Learning from a minibinder against a bacterial DUF177 domain-containing protein

The target is a DUF177 domain-containing protein from Bacteria, and the binder is a 94-residue minibinder.
Target sequence: MSLSIREFVVTPGHRFPVDVRLAPPTELFADVDWTVDSIDITGEAFAQLSTLYLEVDVHADLTQRCRRCLSTVAVAVDICEPFEITILPNSDFVDILPTVLQMIQAVREPHVLCSRSCQGLCSTCGINLNENPTHVCQDTDSSRHTLRDFLS
Starting binder sequence: GKVLEDADGKVTVLEVTKDKLVLEVDVDPNMKALKPARLPTKDGALLIARIFKQPEGKSLLAQVFYDDDKDGAIAKAPIKDGKAEVTFDLAELQ
Every structure and outcome below is computed, not measured: each change in binding is read from how a structure prediction model rates that variant's interface.

Trial 1. The starting design is the first baseline. Its Leu39 sits on strand 4; what happens if a long, positively charged side chain takes its place, as in L39R? Prediction: the replacement is predicted to be strongly deleterious, and the baseline stays. Leu39 rests against the target's Leu147, a contact between two nonpolar side chains. The model finds no reliable placement for Arg39, so its new contacts can't be read. A likely reason is that a charged group is a poor partner for Leu147.

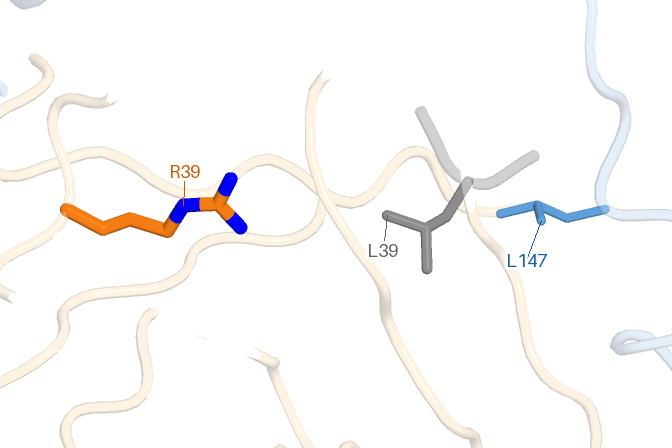
L39R laid onto the earlier design's pose, with the old side chain gray, the new one orange and the target's Leu147 blue. Throughout, dashed lines are the polar contacts of just the one model drawn; the discussion ignores those that don't recur across predictions.

Trial 2. Arg50 lies on strand 5. Could the opposite charge on a shorter side chain serve there, as in R50D? Prediction: R50D is predicted to weaken binding, and the baseline is unchanged. In the baseline, Arg50 only grazes the target's Leu121, Cys122 and Gly126. Asp50 has no dependable modelled position. Perhaps the shorter side chain reaches this surface less well, but such light contacts leave the cause uncertain.

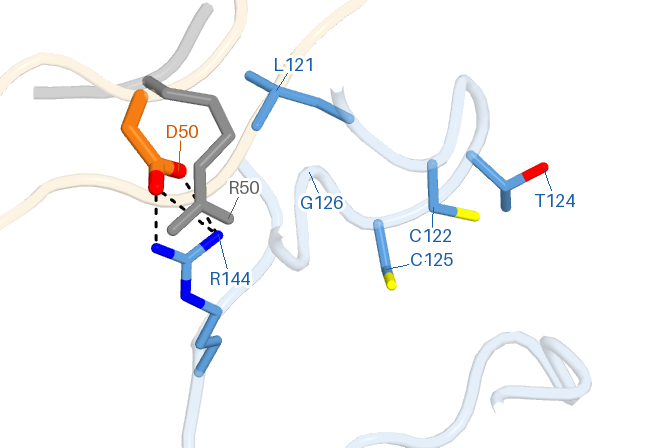
R50D near the target's Leu121, Cys122, Thr124, Cys125, Gly126 and Arg144.

Trial 3. Ala37, on strand 4, has no steady contact with the target. Does a larger nonpolar side chain, A37I, find something to touch? Prediction: this replacement is expected to enhance affinity, and A37I is carried into the new baseline. Ile37 now packs against the target's Leu147, which probably helps by adding nonpolar contact. The gain comes despite losses elsewhere: Lys42 gives up a hydrogen bond to the backbone of Ser152, Asp71 its packing on Arg68, and Pro78 its contact with Asp31.

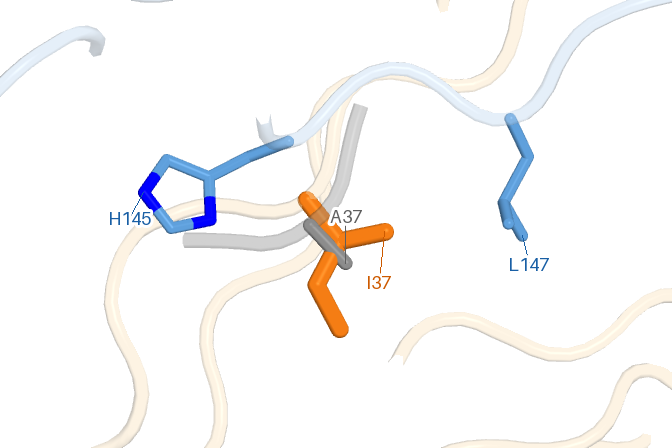
A37I beside the target's His145 and Leu147.

Trial 4. Two loop positions change together in P36H/D71W. Can an imidazole replace a proline while a large aromatic ring replaces an acid? Prediction: the pair is predicted to bind much more weakly, so neither replacement is kept. In the baseline, Pro36 packs on the target's Ser123, Thr124 and Cys125, while Asp71 touches Arg67 and forms a salt bridge with Arg68. Neither new side chain is placed with confidence. Losing the negative charge that faces Arg68 may contribute, but this trial cannot divide the blame.

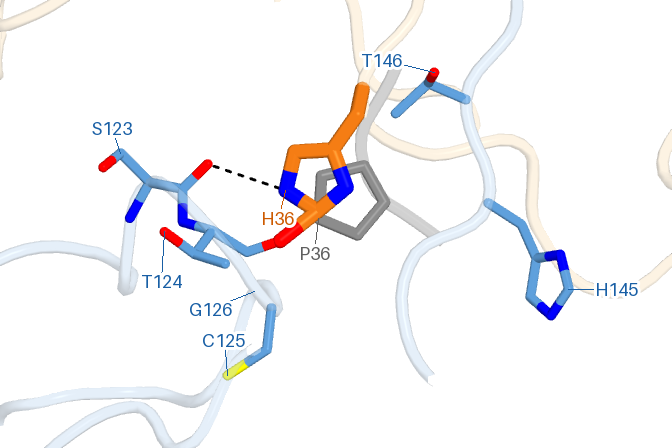
P36H near the target's Ser123, Thr124, Cys125, Gly126, His145 and Thr146.

Trial 5. Back at position 39 on strand 4, what if the leucine becomes a larger, aromatic but still nonpolar residue, L39F? Prediction: L39F is predicted to strengthen binding, and it joins A37I in the baseline. Leu39 packs on the target's Leu147 and Phe150, and Phe39 keeps both partners. Elsewhere, the binder's Arg50 gains packing on Gly126. Since the partners at position 39 are the same before and after, the contacts do not really explain the improvement.

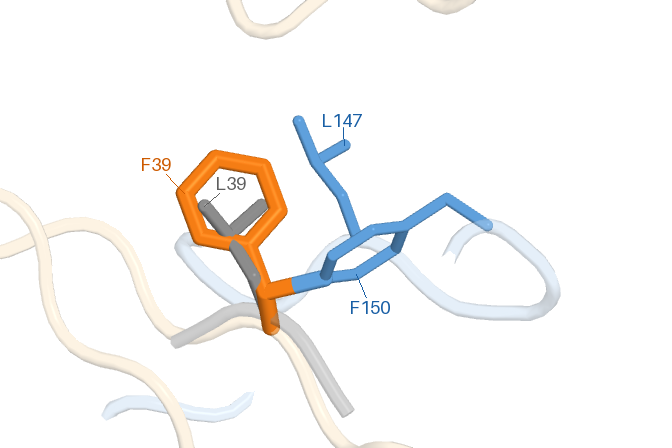
L39F against the target's Leu147 and Phe150.

Trial 6. Met31 is in a loop and has no steady target contact. Does exchanging it for an aromatic residue, M31F, matter at all? Prediction: M31F is predicted to be deleterious, and the baseline holds. Phe31 doesn't reach the target either. Further away, Lys2 loses a hydrogen bond to the backbone of Arg148 and Glu92 loses packing on His111, while Asp71 regains packing on Arg68. These distant shifts don't give a clear explanation.

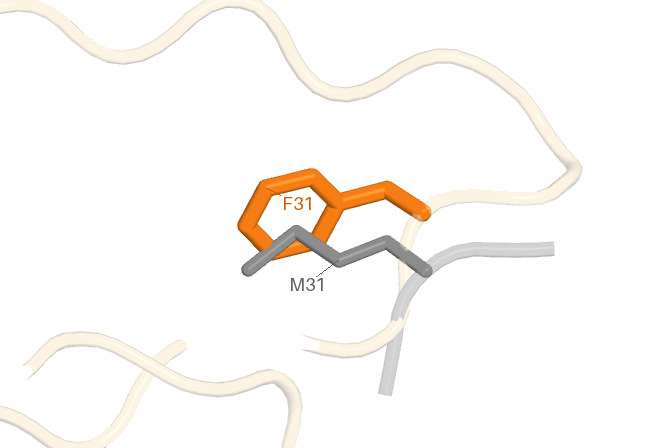
M31F, with no target residue close enough to be drawn.

Trial 7. Asp71 now changes alone. Can a tyrosine, with its ring and hydroxyl group, do the work of this loop acid in D71Y? Prediction: affinity is expected to be greatly reduced, and Asp71 stays in the baseline. Tyr71 keeps its packing on the target's Arg67 and adds contacts with His111 and Leu113, including a hydrogen bond to His111. What disappears is the salt bridge with Arg68. The likely lesson is that new contacts do not make up for the missing negative charge.

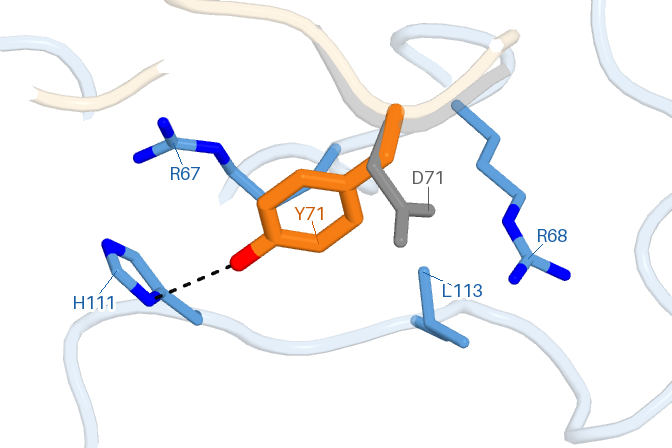
D71Y near the target's Arg67, Arg68, His111 and Leu113.

Trial 8. Pro36 also gets a trial of its own. Would a tyrosine in this loop, P36Y, make better use of the surface? Prediction: P36Y is predicted to bind more weakly, leaving the baseline as it was. On paper Tyr36 gains a lot: its side chain hydrogen-bonds to the backbone of Cys122 and Gly126, and it packs on Thr124, Cys125 and Arg144, where Pro36 touched only Thr124. Meanwhile Lys35 loses His145, Arg50 loses Gly126, and Lys2 loses its bond to the backbone of Arg148. Disturbed neighbors may offset the gains.

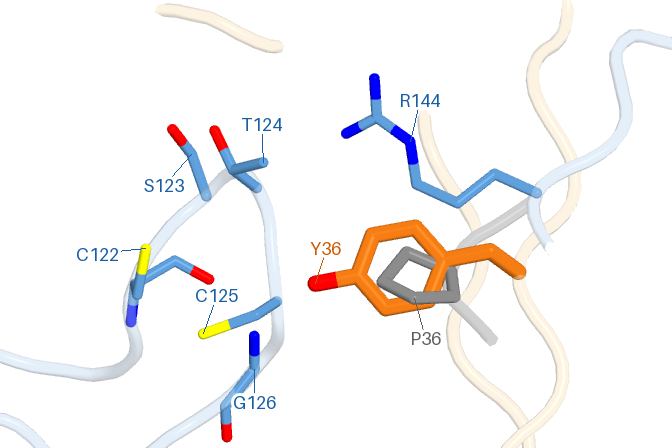
P36Y near the target's Cys122, Ser123, Thr124, Cys125, Gly126 and Arg144.

Trial 9. Gly72 follows Asp71 in the same loop. Is there room for the largest side chain of all, G72W? Prediction: the replacement is predicted to be severely deleterious, and glycine remains. Gly72 works through its backbone, which hydrogen-bonds with the target's Arg67, in part backbone to backbone. Trp72 has no trustworthy modelled position. Its bulk probably does not fit where glycine brings the two chains so close.

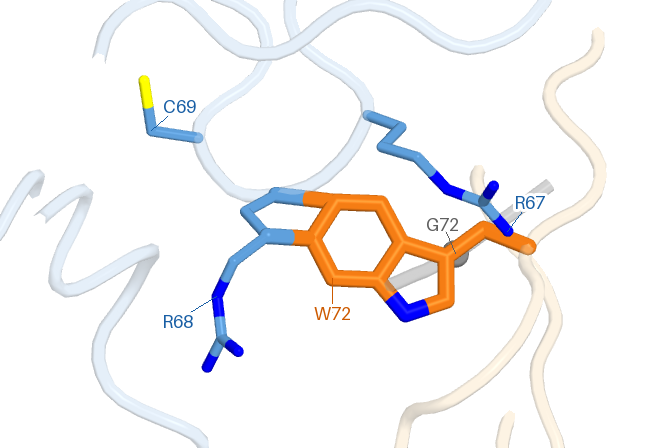
G72W near the target's Arg67, Arg68 and Cys69.

Trial 10. Gln54, in a loop, lightly touches the target's Arg65. What does a positively charged side chain do here, in Q54R? Prediction: Q54R is predicted to weaken binding by a wide margin, and the baseline keeps Gln54. The model gives Arg54 no settled position. Repulsion between two positive charges, Arg54 and the target's Arg65, is a plausible reason.

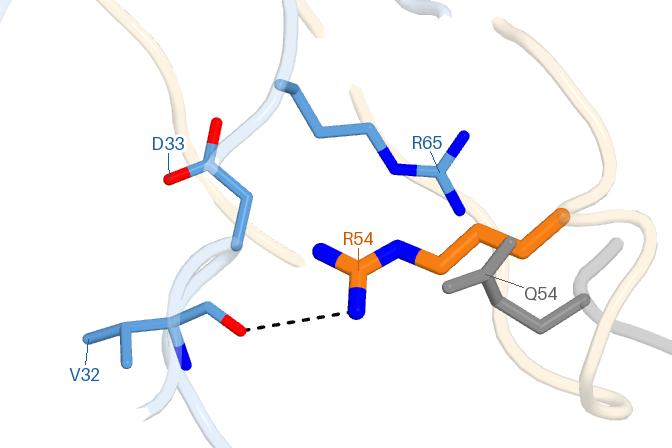
Q54R near the target's Val32, Asp33 and Arg65.

Trial 11. Pro40, on strand 4, packs on the target's Thr146. What follows if it becomes acidic, as in P40D? Prediction: P40D is predicted to be neutral, and Pro40 stays in the baseline. Asp40 forms a salt bridge with Arg144 and backbone-to-backbone hydrogen bonds with His145 and Leu147, and the binder's Arg38 pairs with Asp141. Against that, Ile37 loses its packing on Leu147 and Lys35 its contact with His145. Gains and losses may roughly cancel.

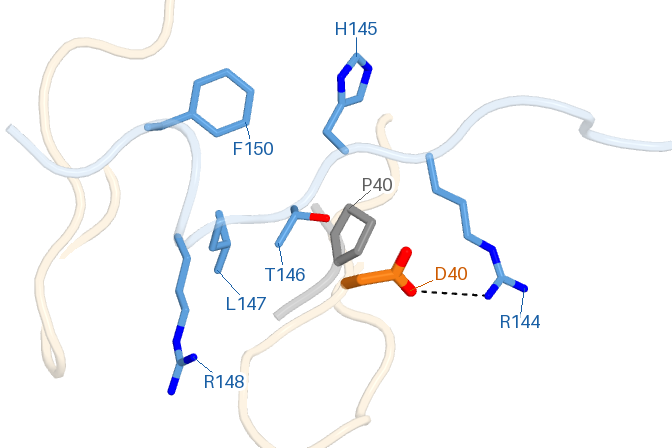
P40D near the target's Arg144, His145, Thr146, Leu147, Arg148 and Phe150.

Trial 12. L4T/E92D alters strand 1 and a loop at once. How much do a smaller, more polar residue and a shorter acid change? Prediction: together they are expected to leave affinity about where it was, and neither is adopted. Leu4 packs on the target's His145, a contact Thr4 doesn't hold. Asp92 keeps everything Glu92 had: a hydrogen bond from its backbone to Arg67 and packing on His111. That match may be part of why so little changes.

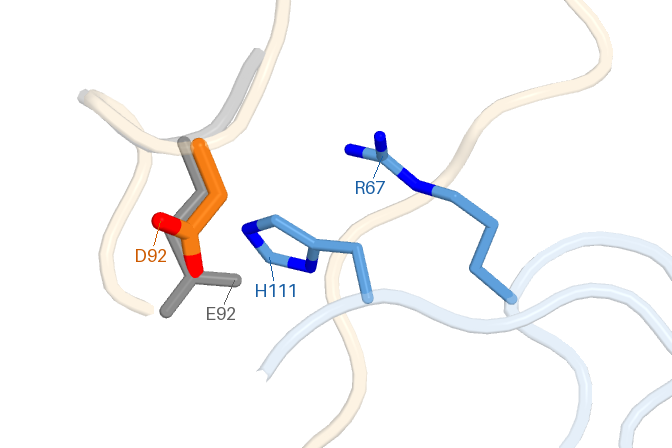
E92D beside the target's Arg67 and His111.

Trial 13. Q63M/F65R changes two neighbors on strand 6, making one position nonpolar and the other charged. Is that a sensible exchange? Prediction: the pair is predicted to bind more tightly, and both replacements enter the baseline. Gln63 hydrogen-bonds to the backbone of the target's Arg67 and Arg68 and packs on Leu70. Met63 gives up those bonds but packs on Arg68, Leu70 and Leu121. Phe65 leaves Ser123, and the side chain of Arg65 hydrogen-bonds to the backbone of Leu121. More nonpolar contact at 63 and a new polar one at 65 may both help, but their shares are unknown.

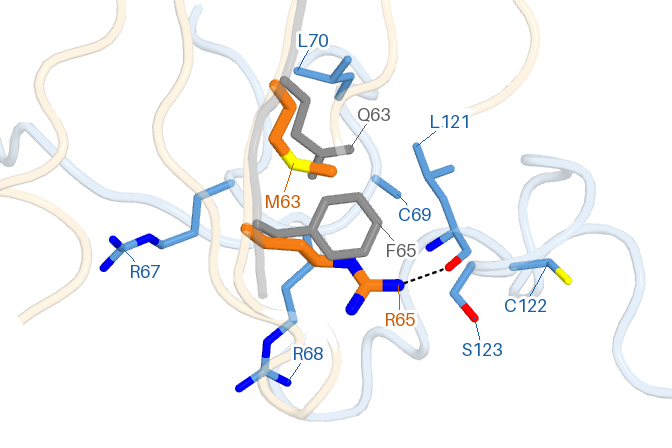
Q63M/F65R near the target's Arg67, Arg68, Cys69, Leu70, Leu121, Cys122 and Ser123.

Trial 14. Two target arginines, Arg67 and Arg68, lie near Gly72. Could a negative charge succeed there, in G72E? Prediction: G72E is predicted to be highly deleterious, and Gly72 is retained. Glu72 has no dependable placement, so the fate of the backbone hydrogen bonds with Arg67 is unclear. As with tryptophan, the likely problem is having any sizeable side chain here; a favorable charge does not rescue it.

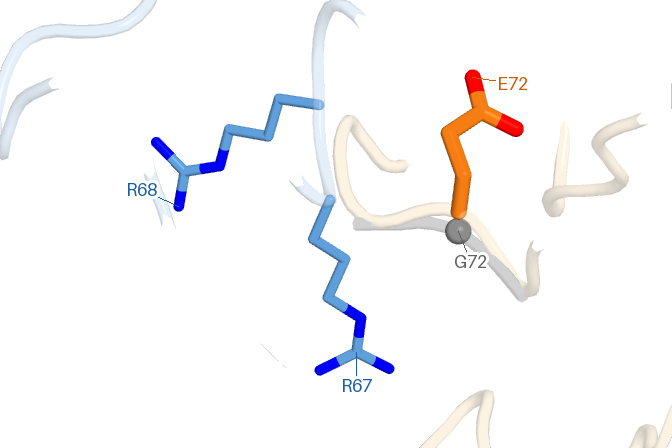
G72E near the target's Arg67 and Arg68.

Trial 15. Lys42, in a loop, just brushes the target's Leu151. Wouldn't a nonpolar partner, K42L, suit a leucine better? Prediction: affinity is expected to fall sharply, and Lys42 stays. The model is unsure where Leu42 goes. So slight a contact in the baseline doesn't explain so large a loss, and the cause stays open.

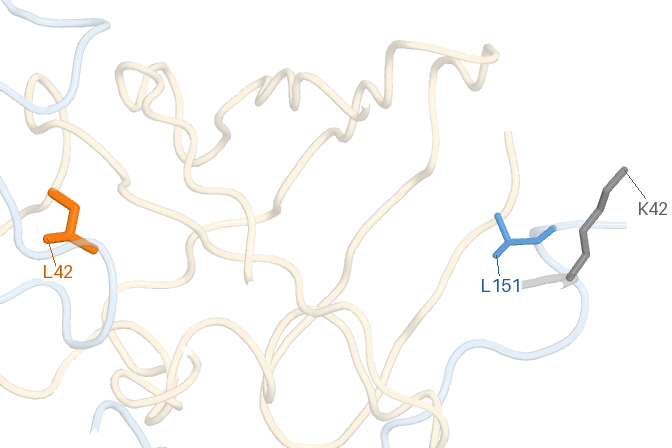
K42L laid onto the earlier design's pose, beside the target's Leu151.

Trial 16. Position 39 returns once more. With the other accepted replacements in place, does it matter if phenylalanine goes back to leucine, F39L? Prediction: F39L is predicted to be neutral, and the baseline keeps Phe39. Both side chains pack on the target's Leu147, and the only loss noted is Val16's contact with Leu151. The advantage seen earlier for phenylalanine therefore seems to depend on the rest of the design.

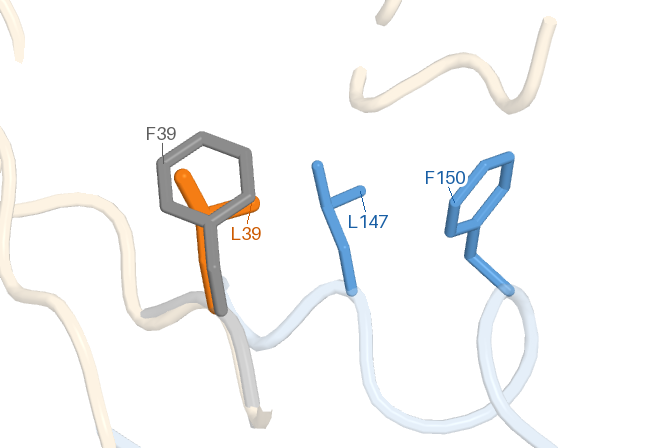
F39L near the target's Leu147 and Phe150.

The best design overall is the last baseline, which carries A37I, L39F, Q63M and F65R. It is predicted to bind far more tightly than the starting design, with a confidently modelled interface.
Final binder sequence: GKVLEDADGKVTVLEVTKDKLVLEVDVDPNMKALKPIRFPTKDGALLIARIFKQPEGKSLLAMVRYDDDKDGAIAKAPIKDGKAEVTFDLAELQ

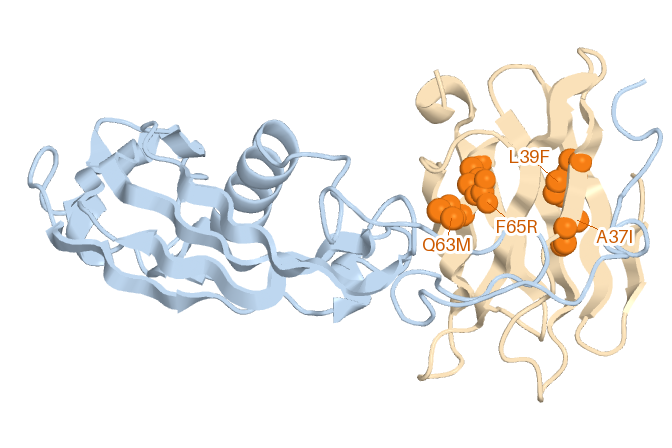
The whole final complex, target pale blue and binder pale orange, with the side chains that differ from the start as orange spheres.

What does this target want from a binder? Around its Leu147, the predictions favor nonpolar side chains: isoleucine at 37, and phenylalanine or leucine at 39, but not arginine. Near Arg67 and Arg68, they favor an acid at 71 and glycine at 72, where both larger residues fare very badly. Close to Arg65, glutamine at 54 is preferred to arginine.

On strand 6, methionine at 63 with arginine at 65 is favored as a pair, reaching Leu70 and Leu121; neither is proven alone. Arginine at 50 is preferred to aspartate, and in the final model it hydrogen-bonds to the backbone of Gly126. Proline at 36 is preferred to tyrosine, even though tyrosine makes more contacts. Lysine at 42 and methionine at 31 also seem worth keeping, for reasons the contacts don't reveal. Position 40 accepts proline or aspartate, and the joint change at 4 and 92 is tolerated.

The predictions warn most strongly against losing the acid at 71, putting bulk at 72, or adding positive charge beside Arg65. They also suggest that a longer list of contacts is no guarantee of a better binder.